Substitutions in a minibinder against a Brachybacterium MarR family regulator

Target sequence: MPPDEPAAPRVPRMDPVHARAWRALVTVGQQLPARLDAQLTDDAGIINIEYAILGALAAAPDSTLRMGALAEGSLSSTPRTSKAVTRLQKRGLVERTSCAGDGRAINVHLTREGLRTYLRATPPHIELARDTILGDLSDEELTTLAGLLERVTDRLDDH

Starting binder sequence: MSETAKRKLKVLYEDDDSEVDRELERKFFELKKEFDKNAGGLSWYERPDKFGELLFKMIEEFEEE

Computed backbone of the complex, before any changes:
Amino acid sequence: MPPDEPAAPRVPRMDPVHARAWRALVTVGQQLPARLDAQLTDDAGIINIEYAILGALAAAPDSTLRMGALAEGSLSSTPRTSKAVTRLQKRGLVERTSCAGDGRAINVHLTREGLRTYLRATPPHIELARDTILGDLSDEELTTLAGLLERVTDRLDDH
Amino acid sequence: MSETAKRKLKVLYEDDDSEVDRELERKFFELKKEFDKNAGGLSWYERPDKFGELLFKMIEEFEEE
């Protein structure tokens, strides 16, 4: 006798190898920012995008970068970066300044309190990355991982 | 990082001693000055990673003194 119930609609599928890799990428993409935010909040009272902005400025000549350069360094859009800069500015950790000779270009400058916040955050942040997140991987595995992830991010940029 | 180094870092940042903060900032600016001389081949987004590693090493050495 034929079954009474119609077959459920089929959904598109990946083969098992692609599905596993895809799930791993999505999982890391969701969990890593949350873990970094938790550590940075506990240790320094900032979140990951704010840490990235402070770090880019700390390393920059004269502790100053244009807003567009900060967006690239924070791996975020210019609107999200500008919003994070506003939050940091309200806390006295950065300042907006105009470029000499160009009143429409905006620079972001690290304040002394911003530097102190970055200095407090960095040692435990590096320790989390090296000892906890990446700590079980060999040098060869880390080199392979970096190469694979770079190829993936290149694909994201092409679109 | 050892548990001893972790404890020293926590005490350093919880101690609001302005002299300790001032010395760490001075070491930071000396490190930054030397880094800027040698960082000409790095992109601006590569700088934070490279500088962060140097900063971590500087902090460990500061605590060992």

The target is a MarR family winged helix-turn-helix transcriptional regulator from Brachybacterium, and the binder is a three-helix protein of 65 residues. The site is mostly helical. It takes in the target's alanine-rich stretch around A58 and A59, the segment from A69 to G73, and a surface from R112 to E127 where arginines lie beside nonpolar side chains. All structures and changes in binding described here are computed, not measured.

Each step is compared with the parent sequence, meaning the best design so far. Substitutions always refer to binder positions.

Step 1 is E25W, in helix 2, where the glutamate forms salt bridges with target R112 and R116. The predicted outcome for engagement of the target is a loss, and the parent sequence stays. The variant cannot be placed on the target with confidence, so any explanation is tentative, but a bulky neutral ring is probably a poor replacement for a carboxylate between arginines.

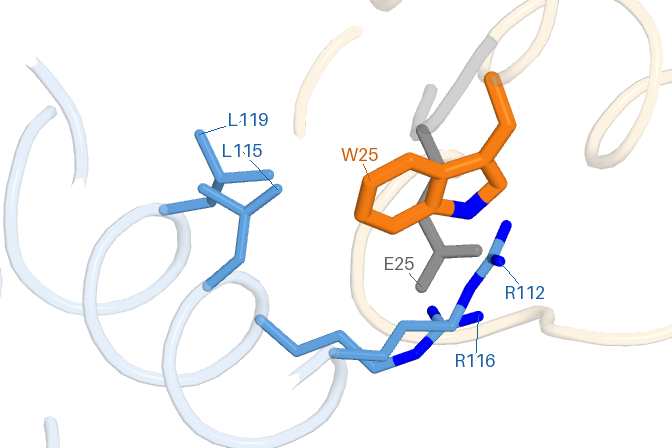
E25W beside target R112, L115, R116 and L119, with the old side chain in gray, the new one in orange and target residues in blue. The close-ups each come from a single predicted structure, whose polar contacts are dashed; the text counts only contacts that most of the models share.

Step 2 is P48R, replacing a helix 3 proline that rests against target A56. This variant is predicted to be strongly affinity-enhancing and becomes the parent sequence. R48 donates a hydrogen bond to the backbone of target G73, and the binder shifts on the site. Binder W44 now reaches target L65, and binder F56 and I59 reach target T122, while binder M1 leaves target E127. The gain may come from the longer side chain, the removal of a proline from a helix, the new seating, or a mixture of these.

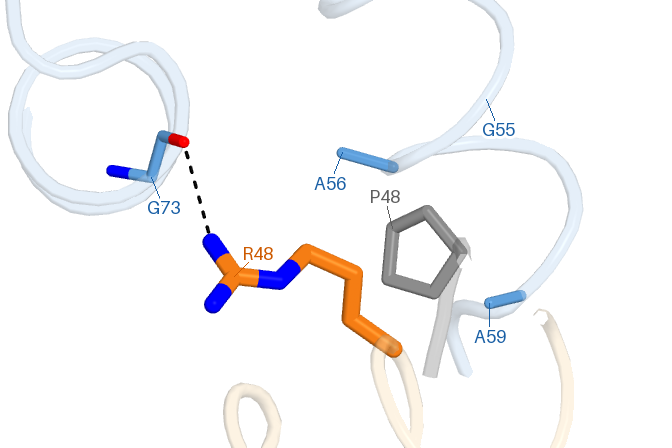
P48R with target G55, A56, A59 and G73.

Step 3 is F56M, in helix 3, where the phenyl ring lies against target T122 and I126. The binder carrying it underperforms the parent sequence in modeled binding and is set aside. M56 keeps the contact with target I126 but not T122, and binder W44 loses target A69. A flexible methionine may fill this spot less well than a stiffer side chain.

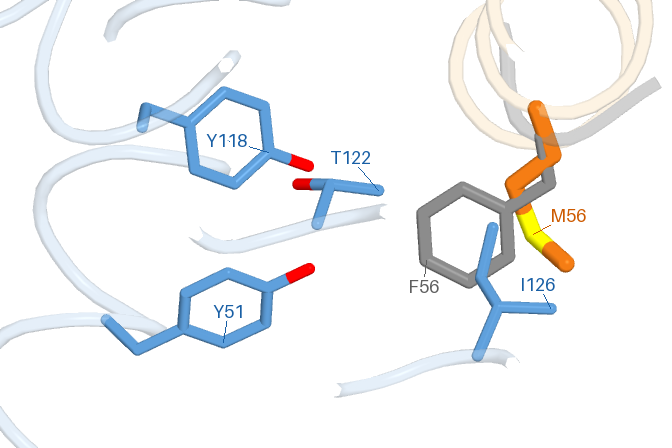
F56M with target Y51, Y118, T122 and I126.

Step 4 is W44P/Y45R, at the start of helix 3. The tryptophan covers target L65, A69, E72 and G73, and the tyrosine hydrogen-bonds to target E72. Modeling suggests that the binder gains affinity, and both substitutions are carried forward. P44 touches target A69 and E72, while R45 lies against target L75 and forms a salt bridge with target D157. Elsewhere, binder D17 pairs with target R116 and binder R48 meets target L75. The new charge pairs could help, and proline is often comfortable in the first turn of a helix, but neither substitution can be credited alone.

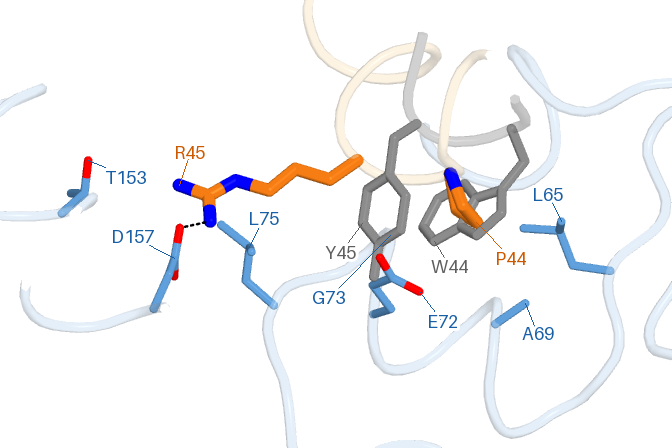
W44P/Y45R with target L65, A69, E72, L75 and D157.

Step 5 is F56M/M58L. F56 again starts against target T122 and I126, whereas binder M58 has no lasting contact with the target. The takeaway is that predicted binding deteriorates, so neither is kept. M56 touches only target I126, and L58 finds no steady partner. Binder E60 and E63 come away from target I126 and P123 respectively, although binder M1 regains target E127. Given step 3, F56M is the likelier cause.

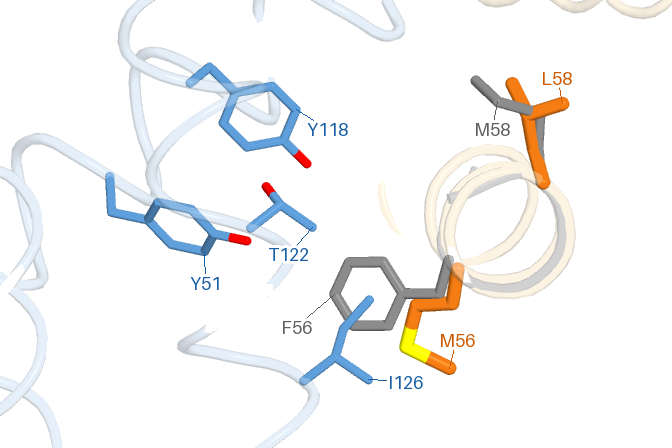
F56M/M58L with target Y51, Y118, T122 and I126.

Step 6 is R48K. The arginine hydrogen-bonds to the backbone of target G73 and leans on target L75. With lysine, the computed association seems to hold, and the parent sequence keeps R48. K48 lies along target A52, G55 and A56 instead. The bond to target G73 therefore appears dispensable, which suggests that step 2 owes more to losing proline or gaining a long, positive side chain.

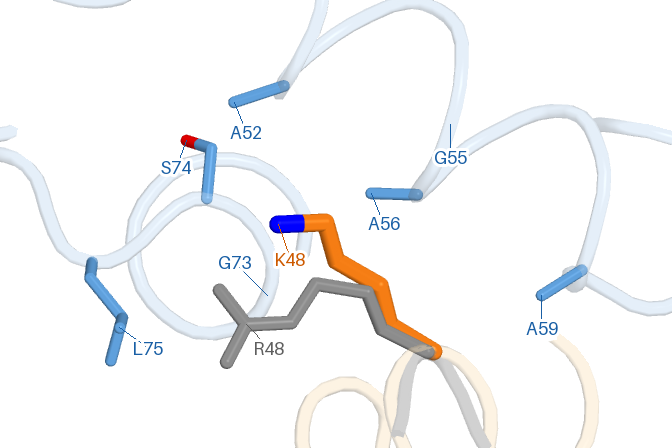
R48K with target A52, G55, A56, G73 and L75.

Step 7 is P44S, at the proline that touches target A69 and E72. The predicted outcome is essentially no change, and P44 stays. S44 contacts target L65 and A69, and hydrogen-bonds to the A69 backbone and to target E72. These bonds may do little more than replace bonds to water.

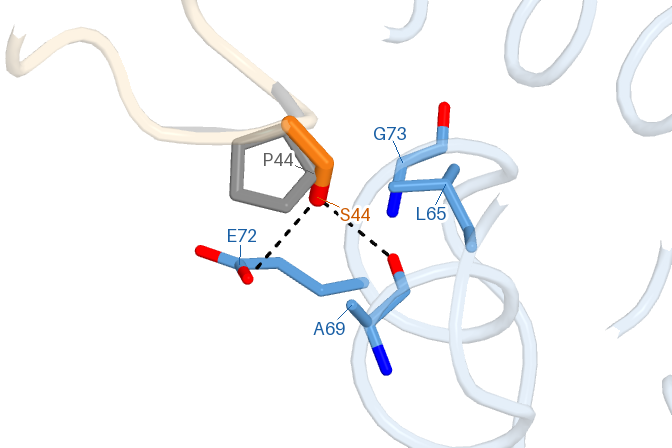
P44S with target L65, A69, E72 and G73.

Step 8 is Y13R, in helix 1, where the tyrosine has no consistent target contact in the parent sequence. The variant is modeled as affinity-preserving and is not adopted. R13 reaches target D43 and R120, hydrogen-bonding to the D43 backbone, and binder M1 touches target E127. Placing a positive charge near target R120 may offset the added contacts.

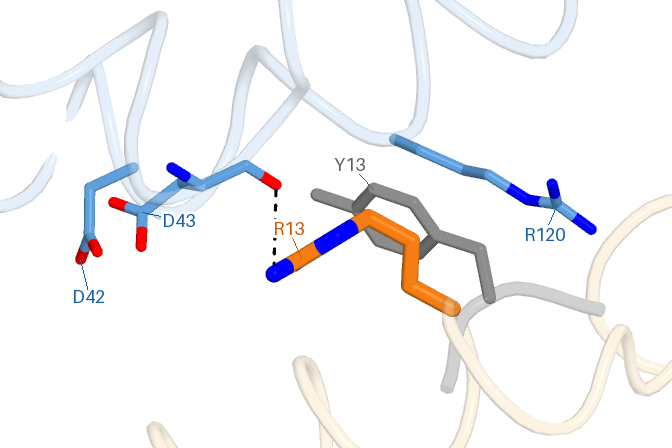
Y13R with target D42, D43 and R120, the old binder laid onto the new pose.

Step 9 is M1Q, at the binder's N terminus, which does not engage the target steadily in the parent sequence. This binder matches the parent sequence in predicted binding, and M1 remains. Q1 is equally unengaged, as might be expected of a loose chain end.

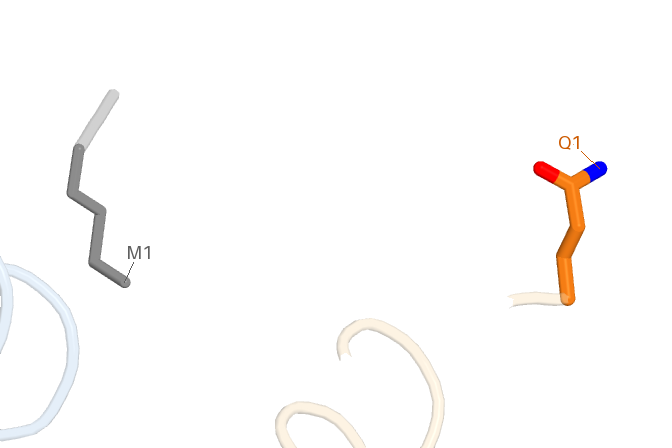
M1Q, with the old binder laid onto the new pose and no target residue near enough to draw.

Step 10 is E63M, near the end of helix 3, where the glutamate sits against target P123. Modeling suggests a gain in affinity, and the variant becomes the parent sequence. M63 rests on the same proline, while binder M1 and L9 pick up target E127 and P124 respectively. A proline ring offers a carboxylate no polar partner, so a nonpolar side chain plausibly suits it better.

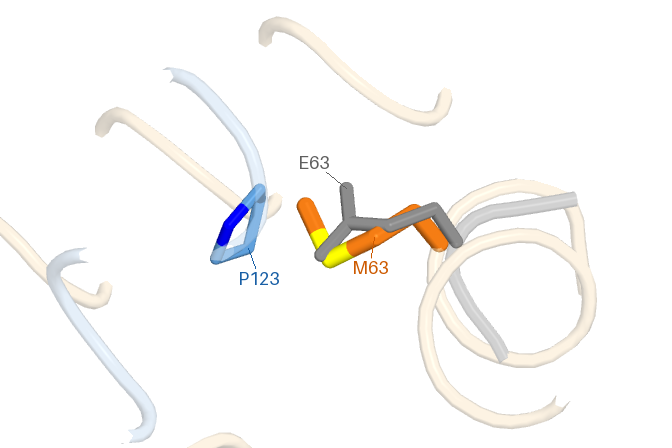
E63M with target P123.

Step 11 is D16N, in the loop after helix 1. The aspartate forms a salt bridge with target R120 but also lies near the negative charge of target E113. Here predicted binding holds steady, and D16 is retained. N16 only grazes target R120. Removing the charge takes away an attraction and a repulsion, which may roughly cancel.

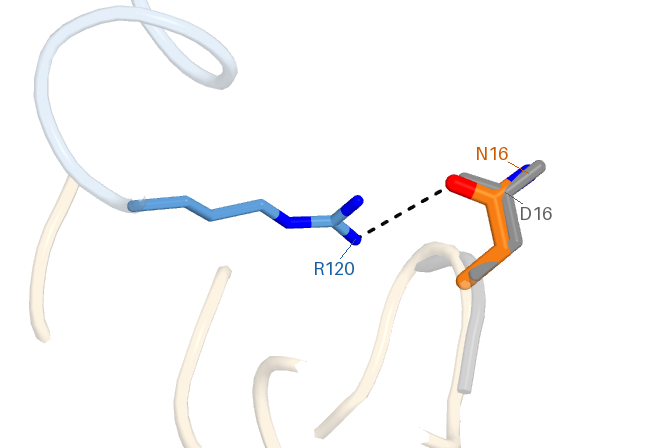
D16N with target R120.

Step 12 is L24Y/F56I. The leucine, in helix 2, touches target L119, and the phenylalanine touches target T122 and I126. With this pair, the modeled association seems to hold, and the parent sequence is unchanged. Y24 stays against target L119 and hydrogen-bonds to its backbone, while I56 contacts only target I126. Binder L9 meets target P123, binder L12 and Y13 hydrogen-bond with target R120, and binder D16 moves clear of target E113. Isoleucine gives up target T122 just as methionine does, so either its branched shape serves better or the other changes compensate.

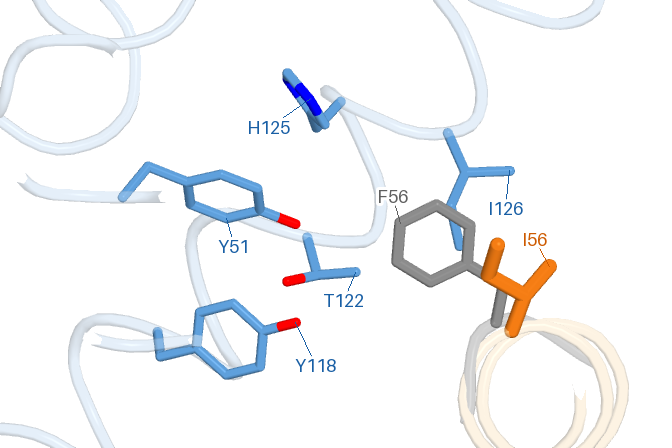
The F56I substitution of this pair, with target Y51, Y118, T122, H125 and I126.

Step 13 is R47W, in helix 3. The arginine lies across target A59 and P61 and hydrogen-bonds to the A59 backbone. The resulting binder is predicted to bind less well than the parent sequence, so R47 stays. W47 covers the same residues without the hydrogen bond, and binder K32 switches from the backbone of target A58 to that of A59. This edge of the site seems to prefer a flexible donor that can reach a backbone carbonyl.

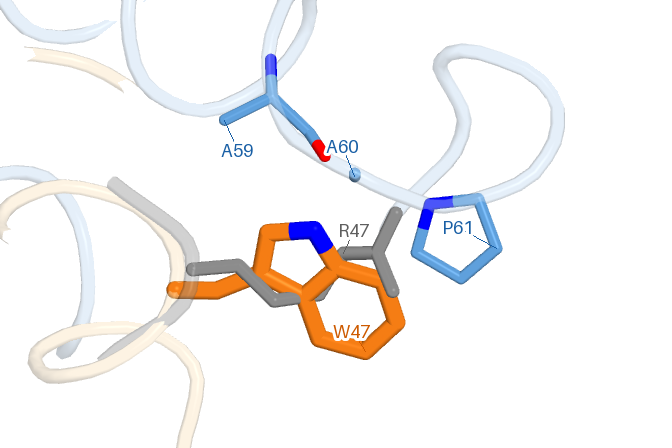
R47W with target A59, A60 and P61.

Step 14 is F28Y, at a helix 2 ring nestled among target A58, L115 and L119. The variant is computed to be affinity-preserving and is not carried forward. Y28 keeps that packing and hydrogen-bonds to the backbone of target A58, while binder K32 loses its own bond there. Binder L55 also gains target L119, and binder D16 leaves target E113. One donor appears simply to replace another.

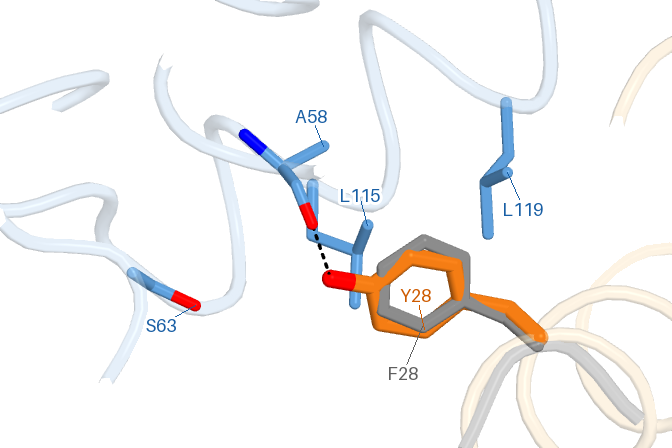
F28Y with target A58, S63, L115 and L119.

Step 15 is L24T, at the leucine beside target L119. The binder carrying it matches the parent sequence in modeled binding, and L24 stays. T24 still touches target L119. Binder D16 parts from target E113 and R120, while binder L12 and D21 make new contacts with target R120, and D21 also with target R116. Side chains of quite different sizes reach target L119 from here, suggesting a tolerant position.

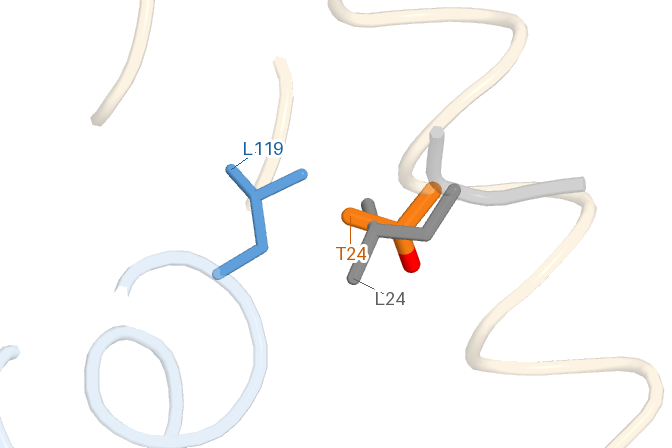
L24T with target L119.

Step 16 is D21R, reversing the charge of a helix 2 aspartate that pairs with target R120. Modeling suggests that the binder retains its affinity, and D21 is kept. R21 lies against target R116 despite their like charges, binder Y13 meets target R120, and binder D16 moves away from target E113. The contacts do not clearly explain why the reversal is tolerated.

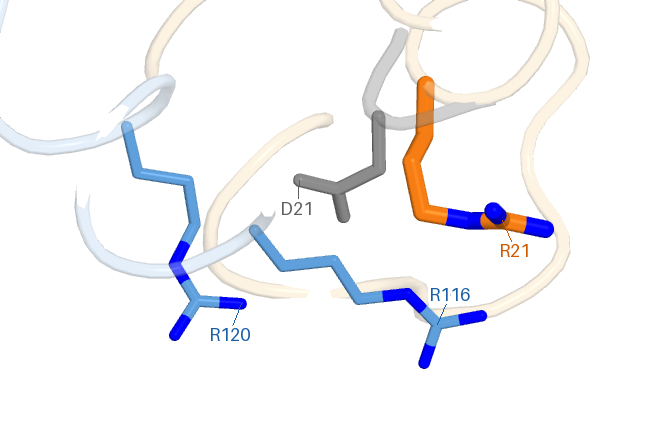
D21R with target R116 and R120.

The best design overall carries W44P/Y45R/P48R/E63M. It is predicted to bind far better than the starting binder, and its interface is modeled with confidence.

Final binder sequence: MSETAKRKLKVLYEDDDSEVDRELERKFFELKKEFDKNAGGLSPRERRDKFGELLFKMIEEFMEE

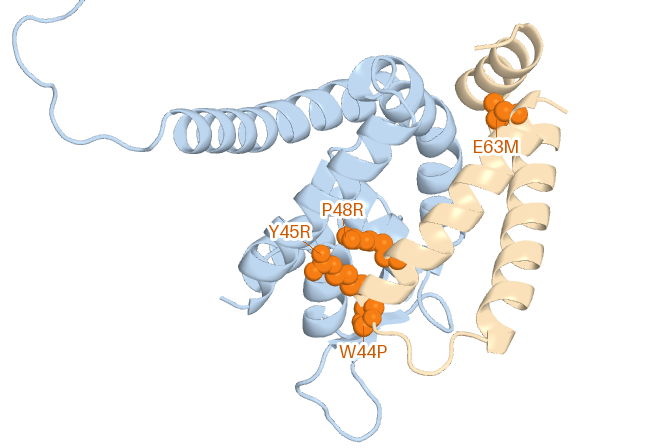
The whole final complex, with the target in pale blue, the binder in pale orange and the side chains of W44P/Y45R/P48R/E63M as orange spheres.

Against this target, the predictions favor an interface carried mainly by binder helices 2 and 3, with a nonpolar center and charged edges. In the center, binder position 28 takes phenylalanine or tyrosine against target A58, L115 and L119. Binder F56 and I59 cover target T122 and I126, and methionine is preferred to glutamate at position 63, over target P123. Binder F29, F51 and L55 extend this surface, though they and I59 are not varied here.

At the edges, the predictions favor glutamate at binder position 25, facing target R112 and R116, and arginine at 47, reaching the backbone of target A59. Position 48 suits a long basic residue, either arginine or lysine. Proline or serine at 44 is favored in combination with arginine at 45, which pairs with target D157. Binder positions 1, 13, 16, 21 and 24 tolerate the substitutions tried, and an added hydrogen bond does not by itself raise predicted affinity. The models disfavor proline at 48, tryptophan at 25 or 47, and methionine at 56.